Q: What is the target, and where does the binder sit?

A: It is a bacterial nucleotidyl transferase of the AbiEii/AbiGii toxin family. The site is mostly helical, with a few adjoining loop residues. All structures here are computed rather than measured, as is every verdict on whether a mutation strengthens, weakens or maintains binding.

Q: Here is the target sequence: MMLHCDTVTDQMRTIAATIFSALSPEYYLAGGTSLALQIGHRKSVDLDYFIAQNIDTIALRQQLGEVFRAHDLVITFEEKNTLWCIIDGVKVSFISRFESFLDQPMVVDNFRLASVKDVTVMKLSAICGREEYKDYFDLACLTKDVDASEWVALWQKIYPHVDPTSWIIALSAVDTVTPIPLDVTSGFAALDVSGTIGRVVTLITRDISR

And here is the starting minibinder, 71 residues long: MSPELRRIIAELEPAVAENRYWLRRLKASGAESEEALERFLAAARRIAAIMSRVPERDYYGVLDYFGDLSR

Computed backbone of the complex, before any changes:
């Protein structure tokens, strides 16, 4: 598999390679950047790392200070199992996540990547708790790689006790979310986000009603 | 529960009731009723618009108050 490295900066690649080699091998990259590297839909500027273990944030802060000694490192937020920082102007997060995987993270180059299916479920969970246009854009793009007819079944494998209606309702809000400019690649520039999400919502609502 | 949150819940109650009603109607039709689908989706959009005003810390508390948005 060849990654769409034009979706990230050289600085992000350097930081990610350092994290890959120096921190726990159980950290994996997800969110918009994992998706952008895999499907090439837009530029992405954040590095969001997850791990299926508790994070000792005091130890992590010390380790980051050592590993990134030659870099500009600022810790911006710290709480149980969560640490946010900025490394040379790049936002980087470390978050515990204990849910099962649909697919094991894949190692490509100096990245350990959450699968496209896992990113789909993670974004469906994220829109239940927040309203960000880029998540709706990303989910619309994901319909090209993960057929929307599969989304309920994939959700149920990860969240067998959480009703999918919450994110069906959240998806229905696509037209109420303020669009923001995204650095979209040419292959995705003509995507009708509102129309695509609307068709997804209609499809899935009918499927759960049968 | 704060007075502001109680007002939001009161605003949500009719939209949630309508959403649940039309989902039941859609299911009873074997997913064939276009009216039930349209009204379910309209109610879903109203719920989502109101939820966008709920403070992040209260979001899941509001969902829990209504139990299951699909029931």
């Amino acid at each position: 598999m060849m990654l769409h490295c034009d979706t990230v900066t050289d600085q992000m690649r350097t930081i990610a390679a350092t994290i890959f080699s120096a921190l726990s091998p159980e950290y994996y990259l997800a969110g918009g950047t994992s998706l952008a590297l895999q499907i090439g839909h837009r530029k992405s500027v954040d590095l969001d790392y997850f791990i299926a273990q508790n994070i000792d944030t005091i130890a992590l802060r010390q380790q980051l200070g050592e590993v990134f000694r030659a870099h500009d490192l600022v810790i911006t937020f710290e709480e149980k199992n969560t640490l946010w920082c900025i490394i040379d102007g790049v936002k980087v997060s470390f978050i515990s996540r204990f849910e099962s995987f649909l697919d094991q993270p894949m190692v490509v180059d100096n990245f350990r990547l959450a699968s496209v299916k896992d990113v789909t479920v993670m974004k469906l969970s994220a829109i239940c708790g927040r309203e960000e246009y880029k998540d709706y854009f990303d989910l619309a793009c994901l319909t090209k790689d993960v057929d929307a007819s599969e989304w309920v079944a994939l959700w149920q494998k990860i969240y067998p006790h959480v009703d999918p209606t919450s994110w069906i309702i959240a998806l229905s809000a696509v037209d109420t979310v303020t669009p923001i400019p995204l650095d979209v690649t040419s292959g995705f520039a003509a995507l009708d986000v509102s129309g695509t999400i609307g068709r997804v919502v209609t499809l899935i609502t009918r499927d759960i009603s049968r | 529960m704060s007075p502001e949150l109680r007002r939001i819940i009161a605003e949500l109650e009719p939209a949630v009731a309508e959403n649940r009603y039309w989902l039941r109607r859609l299911k009873a039709s074997g997913a064939e009723s276009e009216e039930a689908l349209e009204r379910f989706l309209a109610a879903a959009r109203r719920i989502a618009a109101i939820m966008s005003r709920v403070p992040e810390r209260d979001y899941y508390g509001v969902l829990d108050y209504f139990g299951d948005l699909s029931r």

How do they meet?

A: Binder helix 2 lays L37 and F40 against target T205, A44 and I47 against target I169, and A48 against target A173. Binder L26 and K27 rest on target S209, while binder E34 forms a salt bridge with target R206. Throughout, residues numbered up to 71 are the binder's, and those above 100 are the target's.

Q: What does R45T do in helix 2?

A: Predicted binding is essentially unchanged. Arginine lies against target S172, whereas the shorter threonine only grazes it, so that contact seems to matter little. The starting design is kept.

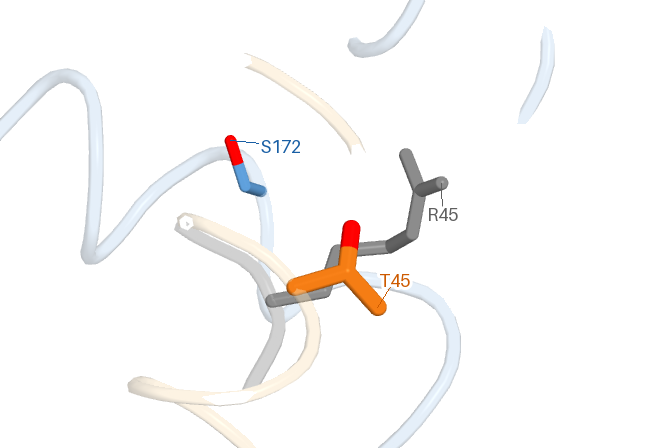
R45T beside target S172, with the old side chain in gray, the new one in orange and target residues in blue. Each close-up shows one of several predicted models, with close polar atoms joined by dashes; the text goes by what most predictions agree on, which may be fewer bonds.

Q: What about L23K in helix 1 with A44D in helix 2?

A: Computed binding drops sharply. Beforehand, L23 skims target S209 and A44 sits against I169; the variant cannot be placed reliably. Pressing a charged aspartate against hydrophobic isoleucine is a plausible cause, but the lysine could also contribute.

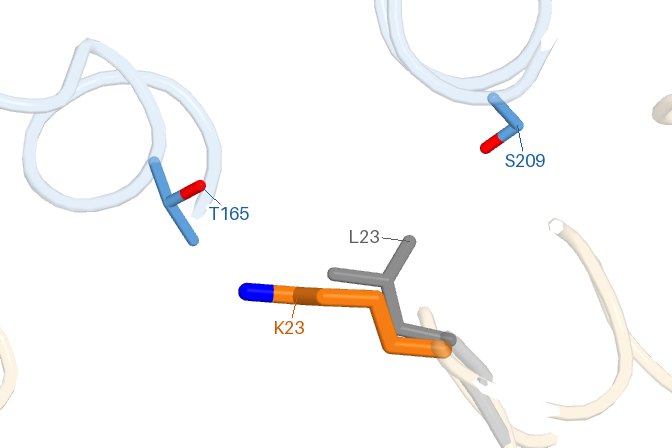
L23K, with the variant laid onto the earlier design's pose, near target T165 and S209.

Q: And L41M, in helix 2?

A: It underperforms in silico. Leucine lightly touches target S172, V201, T202 and T205, and with methionine there is no dependable pose. Those faint contacts do not explain the loss, though branched leucine may fit better than a longer, more flexible chain.

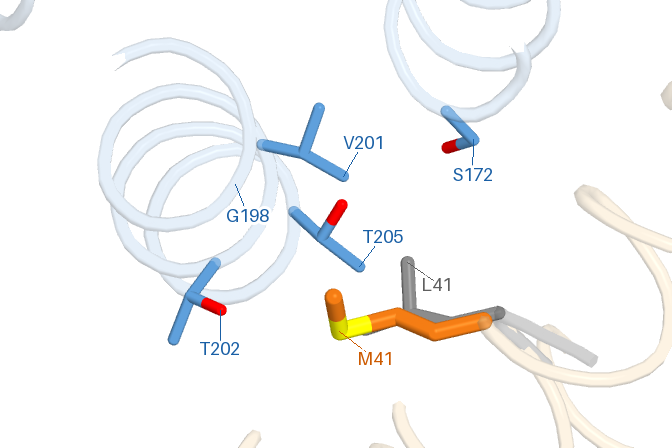
L41M among target S172, G198, V201, T202 and T205.

Q: How does E32W fare, in the loop after helix 1?

A: It brings a large predicted loss. Glutamate just reaches target R206, while the tryptophan variant has no clear placement. Losing a negative charge near that arginine could matter, or the loop may not accommodate a bulky ring.

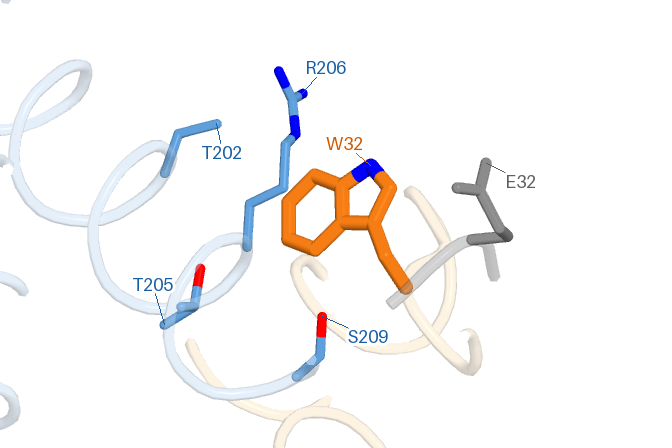
E32W with target T202, T205, R206 and S209.

Q: What about E32F together with S70L, near the binder's C-terminus?

A: Predicted binding is greatly reduced. The mutations remove both the glutamate near target R206 and the serine that hydrogen-bonds to T165, and the resulting pose is uncertain. The resemblance to E32W suggests trouble with aromatic rings at 32, but neither mutation is isolated.

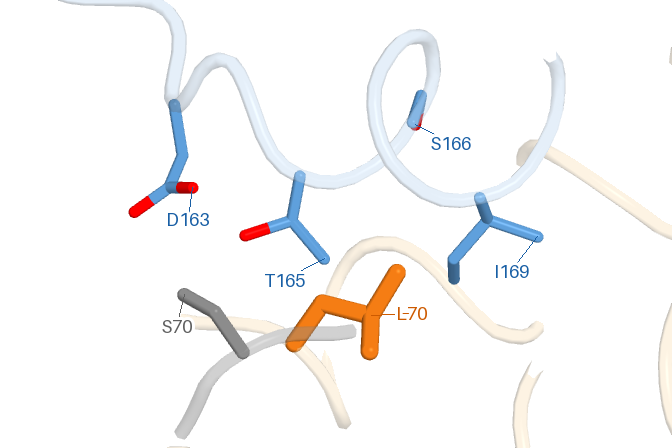
S70L with target D163, T165, S166 and I169.

Q: And S70H alone?

A: Computed binding stays about level. Serine's hydrogen bond and packing with target T165 disappear, and histidine finds no lasting partner. That hydrogen bond therefore looks dispensable.

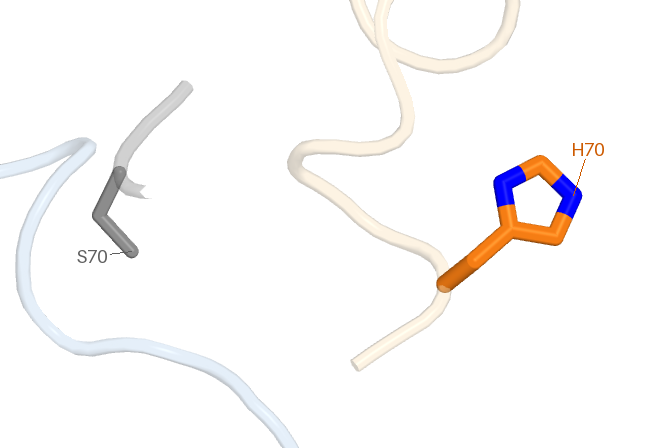
S70H, with the old binder laid onto the new pose and no target residue close enough to draw.

Q: What happens with Y60E, in helix 3?

A: There is no clear predicted gain or loss. Tyrosine only brushes target C128 and G129, and glutamate makes no steady contact. In this design, the ring apparently contributes little.

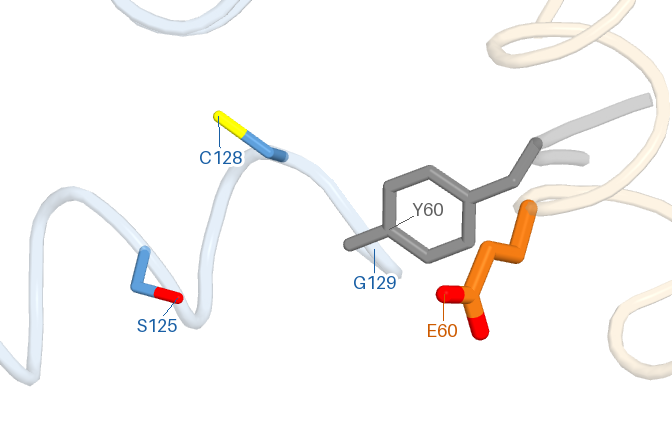
Y60E near target S125, C128 and G129.

Q: What does L23Q do in helix 1?

A: Predicted binding holds about steady. Leucine's glancing contact with target S209 gives way to glutamine's with T165, and binder A48 picks up I169. A polar residue is thus tolerated here, which points tentatively to A44D in the earlier pair, although glutamine lacks lysine's charge.

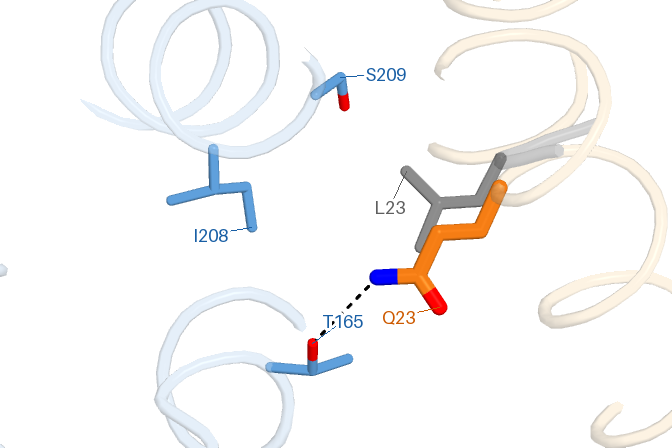
L23Q with target T165, I208 and S209.

Q: And K27S, one turn along?

A: Computed binding goes down steeply, so the starting design remains the best so far. Lysine rests on target S209, and the serine variant has no trustworthy pose. Lysine's long hydrocarbon stem may supply packing that serine cannot.

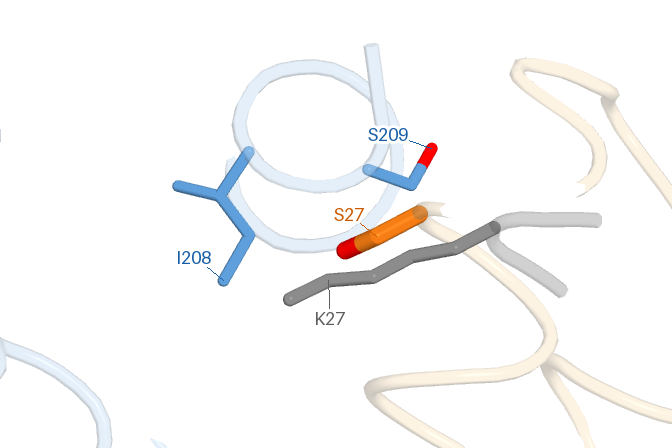
K27S beside target I208 and S209.

Q: How about Y59R, in helix 3?

A: It outperforms the start by a wide margin in silico and becomes the best design so far. Both side chains lie against target G129, so the contact changes are elsewhere. Binder Y60 now hydrogen-bonds to the backbone of S125 and L63 meets C128, although E56 approaches the like-charged E132. Helix 3 seems to seat better overall.

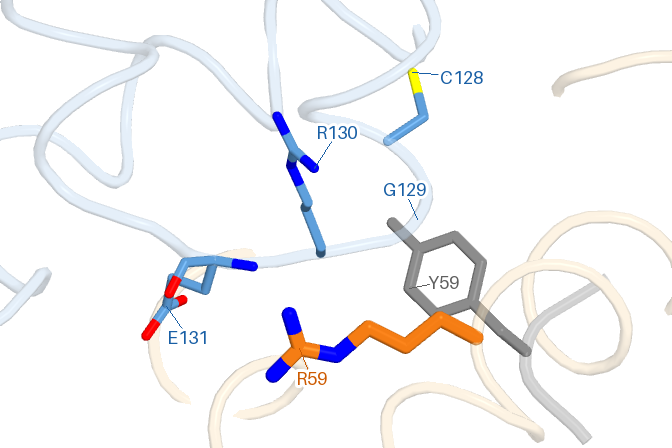
Y59R with target C128, G129, R130 and E131.

Q: With R59 in place, what does L63W do in the same helix?

A: Predicted binding is improved, and W63 is carried forward. Leucine leans on target C128 alone. Tryptophan spans C128, S166 and I169 and hydrogen-bonds to the C128 backbone, while the E56 encounter with E132 disappears. A broad ring bearing an NH donor appears well suited to this mix of hydrophobic surface and accessible backbone.

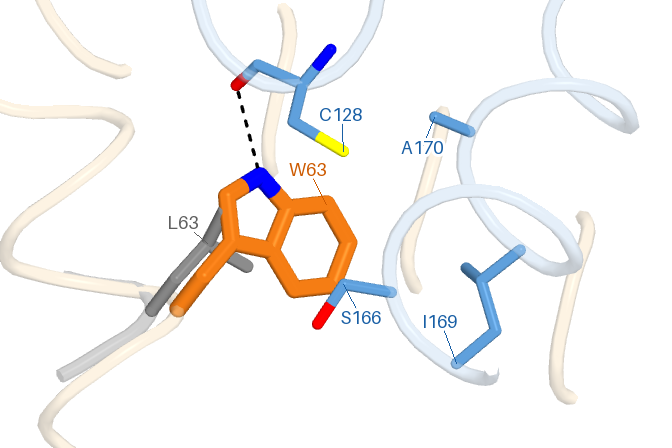
L63W with target C128, S166, I169 and A170.

Q: What about R45N in helix 2 combined with R59E?

A: The pair gives a large predicted loss and is dropped. Beforehand, R45 grazes target S172 and R59 sits on G129; afterward the binder's position is unclear. Glutamate at 59 may be repelled by nearby target E131. The earlier tolerance of R45T fits that reading, but does not clear asparagine.

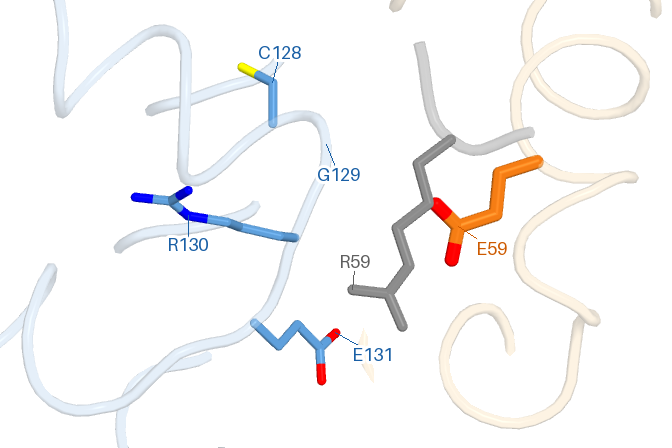
R59E with target C128, G129, R130 and E131.

Q: And N19L in helix 1 with S52R in helix 2?

A: Computed binding goes up, making this the best design so far. Asparagine only skims target T165 and I169, whereas leucine settles against I169, a hydrophobic match. Serine hydrogen-bonds to E131; arginine lies along it, forms a salt bridge and also hydrogen-bonds to the T176 backbone. Binder R45 regains its packing with S172, and A48 loses A173. Either mutation, or both, could account for the gain.

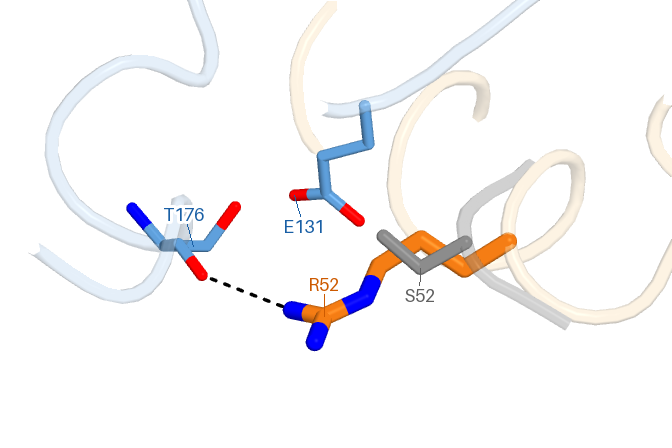
S52R with target E131 and T176.

Q: What does R59A do to that design?

A: Predicted binding is about the same, so R59 stays. Alanine still contacts target G129, binder E56 now does too, and Y60 gains a hydrogen bond to its backbone. Arginine's charge looks unnecessary here, suggesting that Y59R may have helped mainly by removing tyrosine.

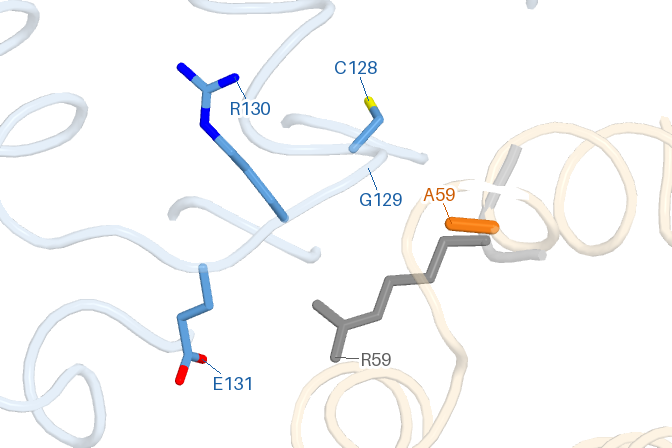
R59A with target C128, G129, R130 and E131.

Q: What if L19N and W63L restore those starting residues?

A: The variant underperforms heavily in silico and is set aside. Residue 19 goes from packing against target I169 to merely brushing it and T165. Leucine at 63 keeps S166 but loses I169 and C128, including the hydrogen bond. New contacts from R52 to T176 and D68 to D163, plus a salt bridge from R59 to E131, do not compensate. Covering I169 probably matters, though only W63 has support from a single mutation.

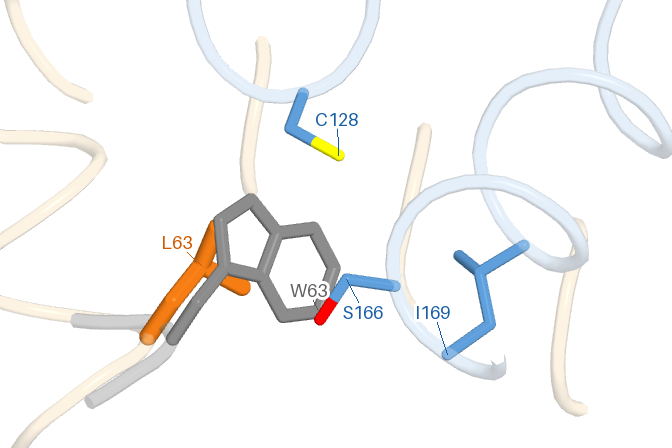
W63L with target C128, S166 and I169.

Q: And the loop mutations E32D and D68S?

A: Computed binding hardly moves, and neither is kept. Aspartate preserves glutamate's charge and faint contact with target R206. Serine at 68 replaces a like-charge encounter with target D163 by a hydrogen bond. That looks favorable, so the contacts do not explain the lack of gain.

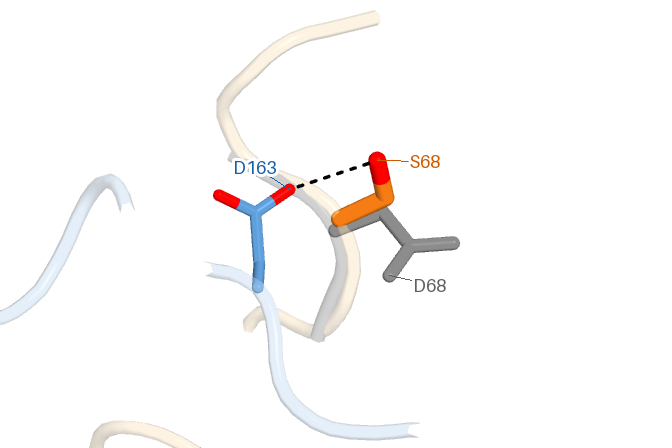
D68S beside target D163.

Q: Which design is best overall?

A: The one carrying N19L, S52R, Y59R and L63W. Its predicted binding is far better than the start's, and its interface is modelled with confidence.

Its sequence is: MSPELRRIIAELEPAVAELRYWLRRLKASGAESEEALERFLAAARRIAAIMRRVPERDRYGVWDYFGDLSR

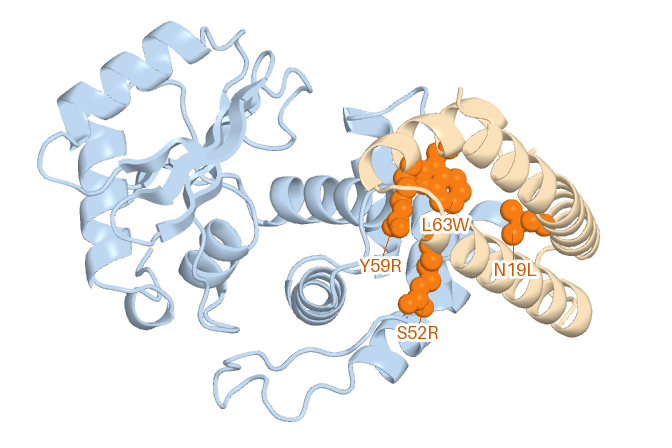
The whole final complex, with the target pale blue, the binder pale orange and side chains that differ from the start as orange spheres.

Q: What does this target want from a binder?

A: The predictions favor hydrophobic cover around target I169, supplied by binder L19, A44, I47 and W63. Tryptophan at 63 has the clearest support and also bonds to the C128 backbone. At 59, against G129, they favor arginine over tyrosine, with alanine serving about as well in the final design. Arginine at 52, facing E131, is favored in combination with leucine at 19.

Along target T205 to S209, the model retains hydrophobic L26, L37 and F40, a backbone hydrogen bond from A31, and acidic E34 paired with R206, none of them varied. It prefers lysine to serine at 27 and leucine to methionine at 41. Positions 23, 45, 60 and 70 each tolerate a substitution in the starting design, though L23 and Y60 make closer contacts later.

The predictions argue against tryptophan at 32, where either acidic residue is tolerated. Less certainly, since each comes paired with another mutation, they also disfavor phenylalanine there, aspartate at 44 against I169 and glutamate at 59 near E131.